# Nanobody variants against a DUF4440 protein

The starting design is a nanobody (VHH) that sits with all three CDR loops against a DUF4440 domain-containing protein from Geodermatophilaceae. Every structure and binding outcome here comes from computation, with no experimental measurement behind it.

Target sequence: MARSDIDALNQTFEQGLEKGDADMVASVYAPDARLFPPGSDVVEGSAIRDFWQGAIDSGMGGGLETESLEEHGDIAVEQGRYVLRAAGDVVERGKYVVVHRQQPDGTWRFGLDIWNSSDPSASPA

Starting nanobody: EVQLVESGGGVVQPGGSLRLSCAASGFTVRSALLYWYRQAAGIERELIASINYAGRTNYVDSVKGRFTISRDNSENTMYLQMNSLRAEDTGLYYCAKPRSPWAFWLVGPSGEFLVWGQGTLVTVSS

Computed backbone of the complex, before any changes:
Amino acid sequence: MARSDIDALNQTFEQGLEKGDADMVASVYAPDARLFPPGSDVVEGSAIRDFWQGAIDSGMGGGLETESLEEHGDIAVEQGRYVLRAAGDVVERGKYVVVHRQQPDGTWRFGLDIWNSSDPSASPA
Amino acid sequence: EVQLVESGGGVVQPGGSLRLSCAASGFTVRSALLYWYRQAAGIERELIASINYAGRTNYVDSVKGRFTISRDNSENTMYLQMNSLRAEDTGLYYCAKPRSPWAFWLVGPSGEFLVWGQGTLVTVSS
Repeated sequence: MARSDIDALNQTFEQGLEKGDADMVASVYAPDARLFPPGSDVVEGSAIRDFWQGAIDSGMGGGLETESLEEHGDIAVEQGRYVLRAAGDVVERGKYVVVHRQQPDGTWRFGLDIWNSSDPSASPA
Repeated sequence: EVQLVESGGGVVQPGGSLRLSCAASGFTVRSALLYWYRQAAGIERELIASINYAGRTNYVDSVKGRFTISRDNSENTMYLQMNSLRAEDTGLYYCAKPRSPWAFWLVGPSGEFLVWGQGTLVTVSS
């Protein structure tokens, strides 16, 4: 079942951020993965590692919580929520969708990763 | 609504000091990613100092050791203490905040993904 593998990927992602290890964070992504961060164009290739290095350097912390997972063959669609923290304070609450892709060796990786804020004050101004 | 209001600029002699203030509303400075920029006449805005979400500060080489960021959480205000001022420090000083916690990726000279204050003018001249 993909669920336990996807839980392990999310744990690796969270541990990488906690340790400040951008290579560990980047390791959960497939080679052809794409990020869709708020306020940014698409991030892909080696820029994914650089993006998460920037998040680490900004002092970001927080956590993820999976809300649903729908497995469809070699694709799994995960929806969840995140909390960003700084100095113990919640800075942002948001939600995400990750499309996971099963690799030729049977392992799972993040394929498409999109997220945005759920806070009511997050306006386009 | 997020707002930033700079103050404390003025005219000072070389070697002098000023403290700039950046009063914030609509967010808490305690746990914010914040920047100081300056703009000399005819030049693009230059990032000179930052404080990250964890409270760590960074400075460009030209101000390192002379400028210090601090904050007062009870006043929800960030400060820039500027010591040993030089003529080349003359310019309009802005504080800025990313429009989103994720905009750190897009921070550059133009600052198009930042919320800006109005600026406060610092003139270093004899």

Numbering runs sequentially along each chain and follows no antibody scheme. In CDR3, W102 lies among target P38, F51, W52, M60, Y82, L84 and W115, while the binder's F104 and W105 cover the helix carrying target F51. In CDR2, N52 and Y53 hydrogen-bond to the target backbone at D57 and S58. In CDR1, R30 and S31 make polar contacts with target D89.

Each round makes one or two swaps in the parent, the best design so far.

## Round 1: L to H at position 33, P to F at position 101

Binder L33 grazes target S58, and binder P101 rests on target L84 and E92. The pair of swaps scores far below the parent. No reliable pose emerges, so neither can be singled out, though losing proline may loosen the loop just before binder W102.

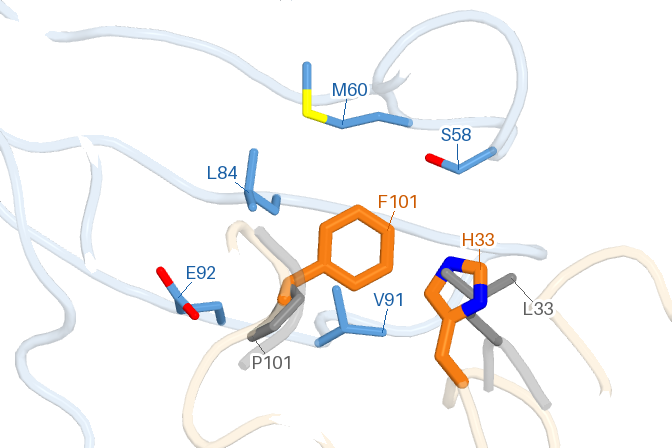
The swaps to H33 and F101, with old side chains gray, new ones orange, and target S58, L84 and E92 blue. Each close-up shows one of several predicted models, with close polar atoms joined by dashes; the description keeps to bonds found in a majority of the models.

## Round 2: A to D at position 103

Binder A103, in CDR3, has no lasting contact with the target. The swap is predicted to strengthen binding and is carried forward. The aspartate only brushes target P38, which does not explain the gain.

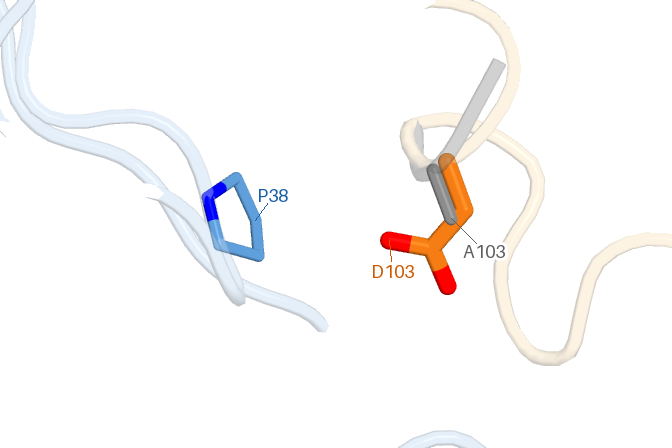
A to D at position 103, beside target P38.

## Round 3: L to I at position 33, R to I at position 56

Binder L33 and R56 lightly touch target S58 and D57, respectively. Together the swaps are predicted to be very harmful. I33 keeps its faint contact, the new I56 has no steady partner, and binder F104 comes off target S58. Either isoleucine might disturb how the loops meet the end of the helix.

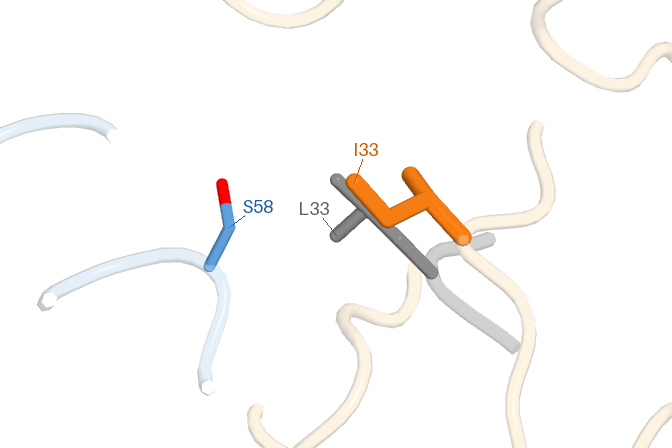
L to I at position 33, near target S58.

## Round 4: Y to V at position 53

Binder Y53 lies against target S58, G59 and A86, with a backbone-to-backbone hydrogen bond to S58. Valine scores below the parent. It still reaches target G59 and A86 but loses both the packing and the bond at S58, a loss that may matter because no new contact offsets it.

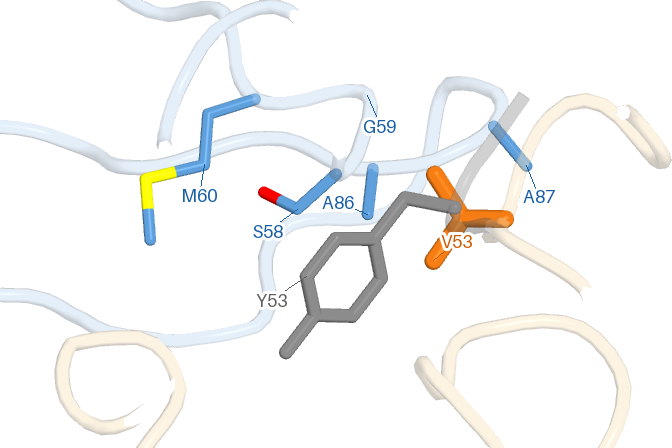
Y to V at position 53, with target S58, G59 and A86.

## Round 5: R to Q at position 30, N to G at position 52

Binder R30 forms a salt bridge with target D89 and a hydrogen bond to the backbone of target A87. Binder N52 bonds to the backbone of target D57 and leans on S58. The swaps are predicted to weaken binding greatly, and the pose is uncertain. Glutamine lacks the charge and glycine the side chain, so polar anchors in both loops are probably lost.

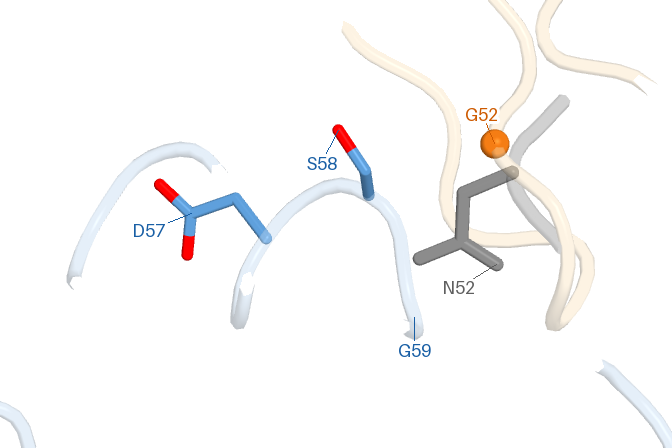
N to G at position 52, with target D57, S58 and G59.

## Round 6: Y to P at position 53, A to K at position 54

Binder Y53 contacts target S58, G59 and A86, while binder A54 only skims S58 and G59. This variant scores above the parent and replaces it.

P53 keeps only target A86, and K54 settles against target G59. Binder L33 now packs against target S58 and binder N52 against G59, although binder S31 loses its hydrogen bond to target D89. A stiffer, reseated CDR2 could explain the gain, but the credit belongs to the pair.

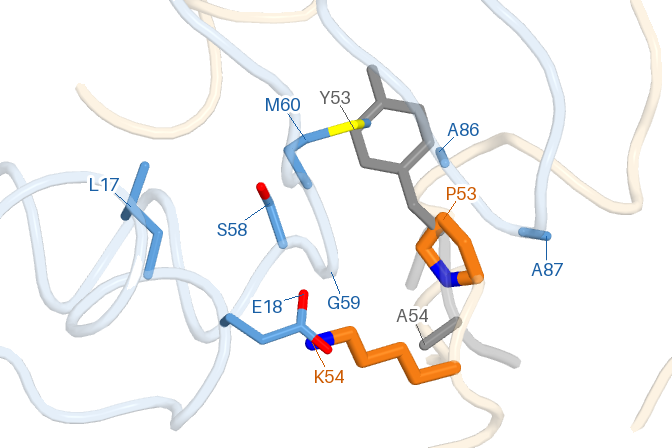
The swaps to P53 and K54, with target S58, G59 and A86.

## Round 7: P to D at position 53, R to F at position 56

Binder P53 sits on target A86, and binder R56 just reaches target I56. The combination is predicted to be strongly harmful, and it yields no dependable pose. Aspartate may be a poor neighbour for the alanine's methyl group, though the phenylalanine could also be responsible.

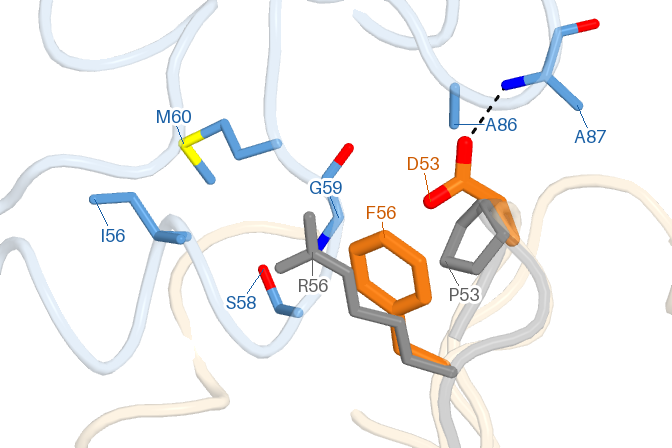
The swaps to D53 and F56, with target I56, G59 and A86.

## Round 8: L to I at position 33, P to R at position 53

Binder L33 rests on target S58, and binder P53 on target A86. The variant scores far below the parent and cannot be placed with confidence. Branching near the backbone at 33, or a long charged chain at 53, may upset the fit.

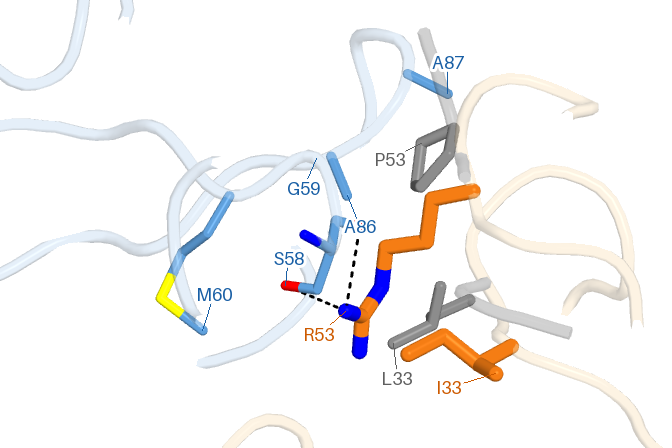
The swaps to I33 and R53, with target S58, G59 and A86.

## Round 9: W to R at position 102

Binder W102 fills a pocket lined by target P38, F51, W52, Y82, L84 and W115, and hydrogen-bonds to target E92. This single swap is predicted to weaken binding sharply. No trustworthy pose remains. Arginine could in principle pair with the glutamate, but a charged chain is probably a poor substitute for a broad ring among these largely nonpolar walls.

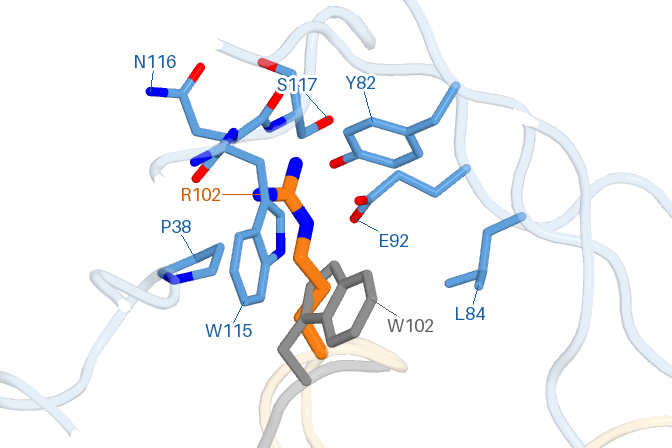
W to R at position 102, laid onto the parent's pose, with target Y82, E92 and W115.

## Round 10: L to K at position 33, W to Y at position 102

Binder L33 meets target S58, and binder W102 occupies the aromatic pocket. The result falls far below the parent, with the pose unresolved. Tyrosine may fill the pocket less completely, but the added charge at 33 prevents a clean reading.

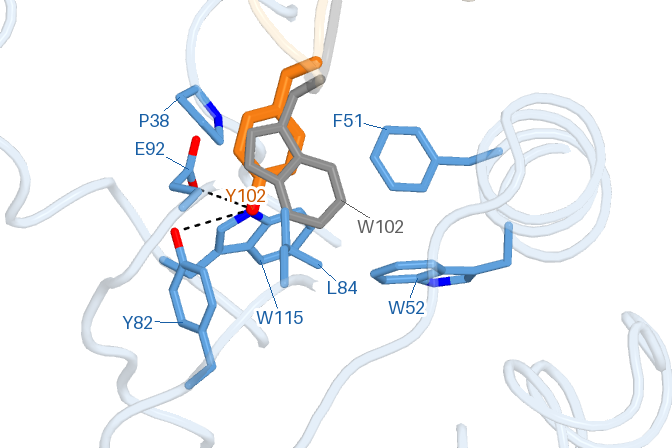
W to Y at position 102, among target F51, W52, Y82 and W115.

## Round 11: T to P at position 28, L to N at position 106

Binder T28, in CDR1, grazes target D89, and binder L106, in CDR3, lies on the target loop at G39 and S40. The swaps are predicted to strengthen binding greatly, and both enter the parent.

P28 and N106 touch those same partners only lightly, while binder S31 regains its hydrogen bond to target D89. Proline may steady CDR1, and asparagine may suit a small polar patch better than leucine does. Their separate effects are unknown.

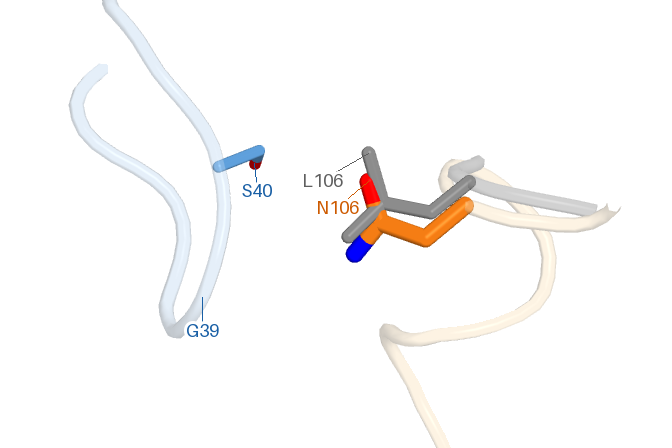
L to N at position 106, beside target G39 and S40.

## Round 12: L to F at position 33

Binder L33 packs against target S58. Phenylalanine is predicted to be very harmful. It keeps that contact, and new hydrogen bonds run from binder K54 to the backbone of target I56 and from binder S100 to target E92. However, binder N52, W102 and F104 lose target G59, Y82 and F51, respectively. The larger ring probably shifts the nanobody, giving up aromatic packing that the new bonds do not repay.

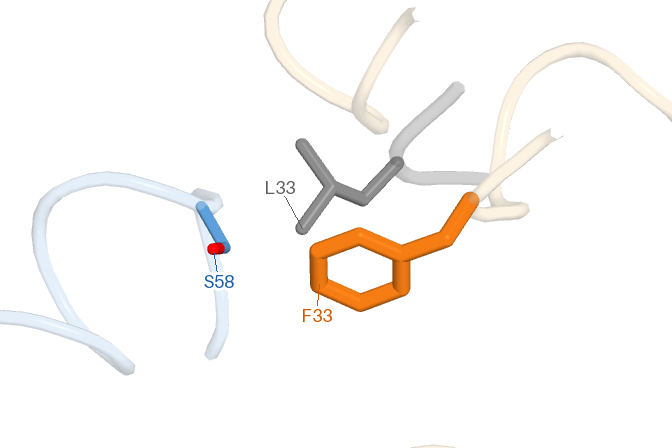
L to F at position 33, against target S58.

## Round 13: S to L at position 31, P to R at position 53

Binder S31 touches target A86 and hydrogen-bonds to target D89, and binder P53 also touches A86. The pair scores below the parent. L31 keeps the packing without the bond. R53 contacts target G59 and A86 and bonds to the target backbone at S58 and A125, but binder F104 loses S58. The extra bonds may come at the cost of a poorer fit along the helix.

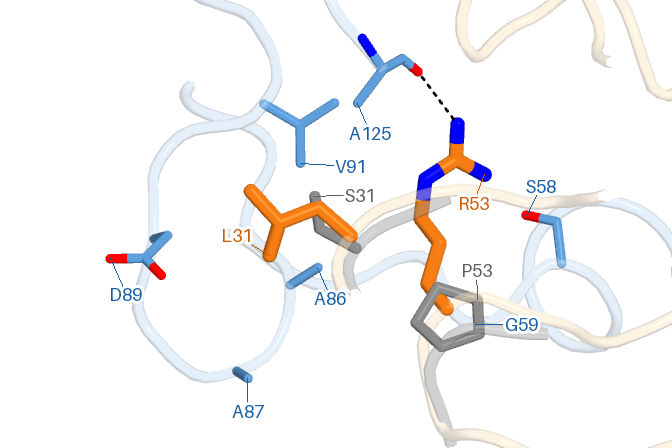
The swaps to L31 and R53, with target S58, A86, D89 and A125.

## Round 14: R to M at position 99, F to K at position 104

Binder R99 has no stable target contact, whereas binder F104 covers target F51, G54, A55 and S58. Predicted binding weakens by a wide margin. Neither new residue holds on to the target, binder N52 loses target G59, and binder W105 loses target D50. The small helix residues probably offer a flat seat for a ring, although R99 could matter indirectly.

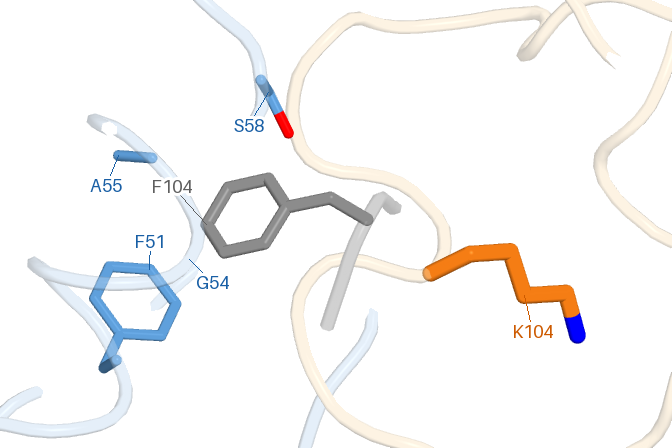
F to K at position 104, with target F51, G54, A55 and S58.

## Round 15: S to L at position 31

Binder S31 lies against target A86 and D89, hydrogen-bonding to the latter. The swap is predicted to be harmless, scoring about level with the parent, which stays. Leucine loses the bond but adds target V91, so nonpolar packing may compensate. This points to R53, alone or in combination, as the likely trouble in round 13.

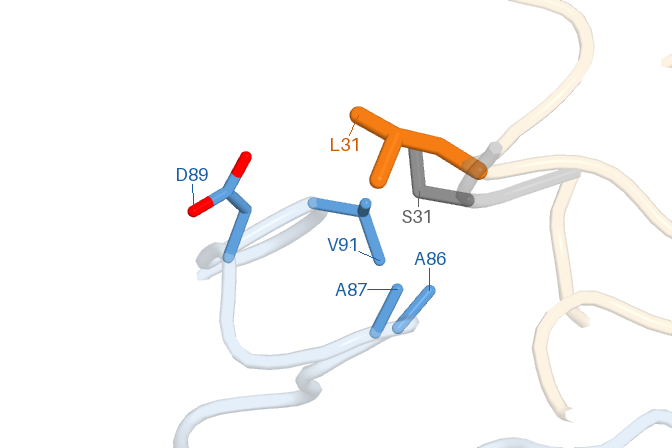
S to L at position 31, with target A86, D89 and V91.

## Round 16: R to E at position 30, W to R at position 102

Binder R30 pairs with target D89, and binder W102 sits in the pocket beside target E92. The variant scores far below the parent and has no convincing pose. Glutamate may repel D89, but arginine at 102 is already predicted to be very harmful alone, so any added cost is unclear.

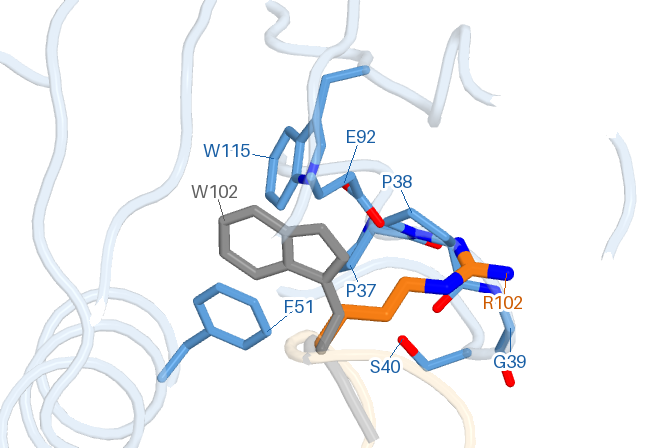
W to R at position 102, laid onto the parent's pose, with target P38, F51, E92 and W115.

## Round 17: N to I at position 52, W to M at position 102

Binder N52 bonds to the backbone of target D57 and contacts S58 and G59, while binder W102 fills the pocket and bonds to target E92. These swaps are predicted to weaken binding severely, leaving no clear pose. Neither new side chain can donate a hydrogen bond, and methionine lacks the ring, so hydrophobicity alone seems insufficient.

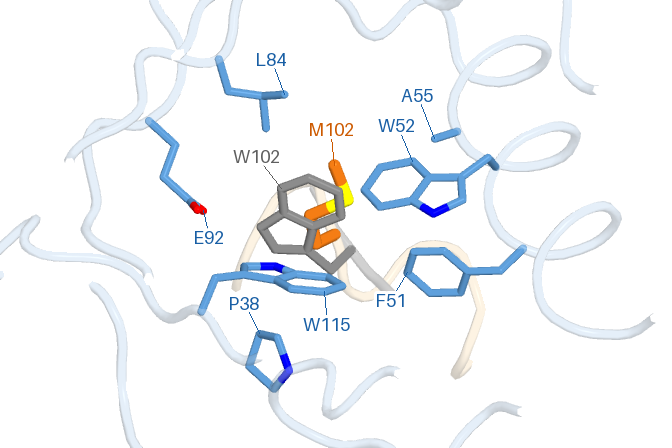
W to M at position 102, among target F51, W52, L84 and W115.

## The best design and what the target wants

The best design is the parent from round 11: EVQLVESGGGVVQPGGSLRLSCAASGFPVRSALLYWYRQAAGIERELIASINPKGRTNYVDSVKGRFTISRDNSENTMYLQMNSLRAEDTGLYYCAKPRSPWDFWNVGPSGEFLVWGQGTLVTVSS

It carries P28, P53, K54, D103 and N106, scores far above the start, and has a confidently predicted interface.

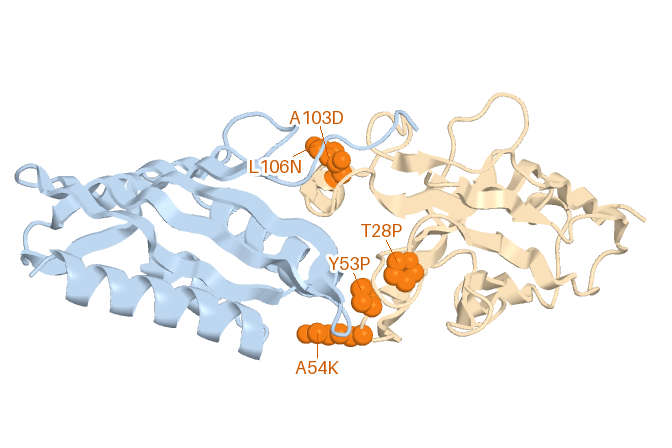
The final complex, with the target pale blue, the binder pale orange, and side chains that differ from the start as orange spheres.

The predictions favor an aromatic CDR3. Tryptophan at 102 both fills the pocket and bonds to target E92, and phenylalanine at 104 covers the helix. Binder P101 and W105 add packing on either side, though neither is tested alone.

Around target S58, the predictions favor leucine at binder position 33, a hydrogen-bond donor such as asparagine at 52, and proline with lysine at 53 and 54. Near target D89, they favor keeping a positive charge at binder position 30, while 31 accepts serine or leucine. At the binder's rim, they favor D103 and the pairing of P28 with N106, despite only light contact.

The clearest things to avoid are arginine at 102 and phenylalanine at 33. Paired swaps also argue against lysine at 104 and charged residues at 53. In these models, extra hydrogen bonds do not make up for disturbed packing by the CDR3 rings.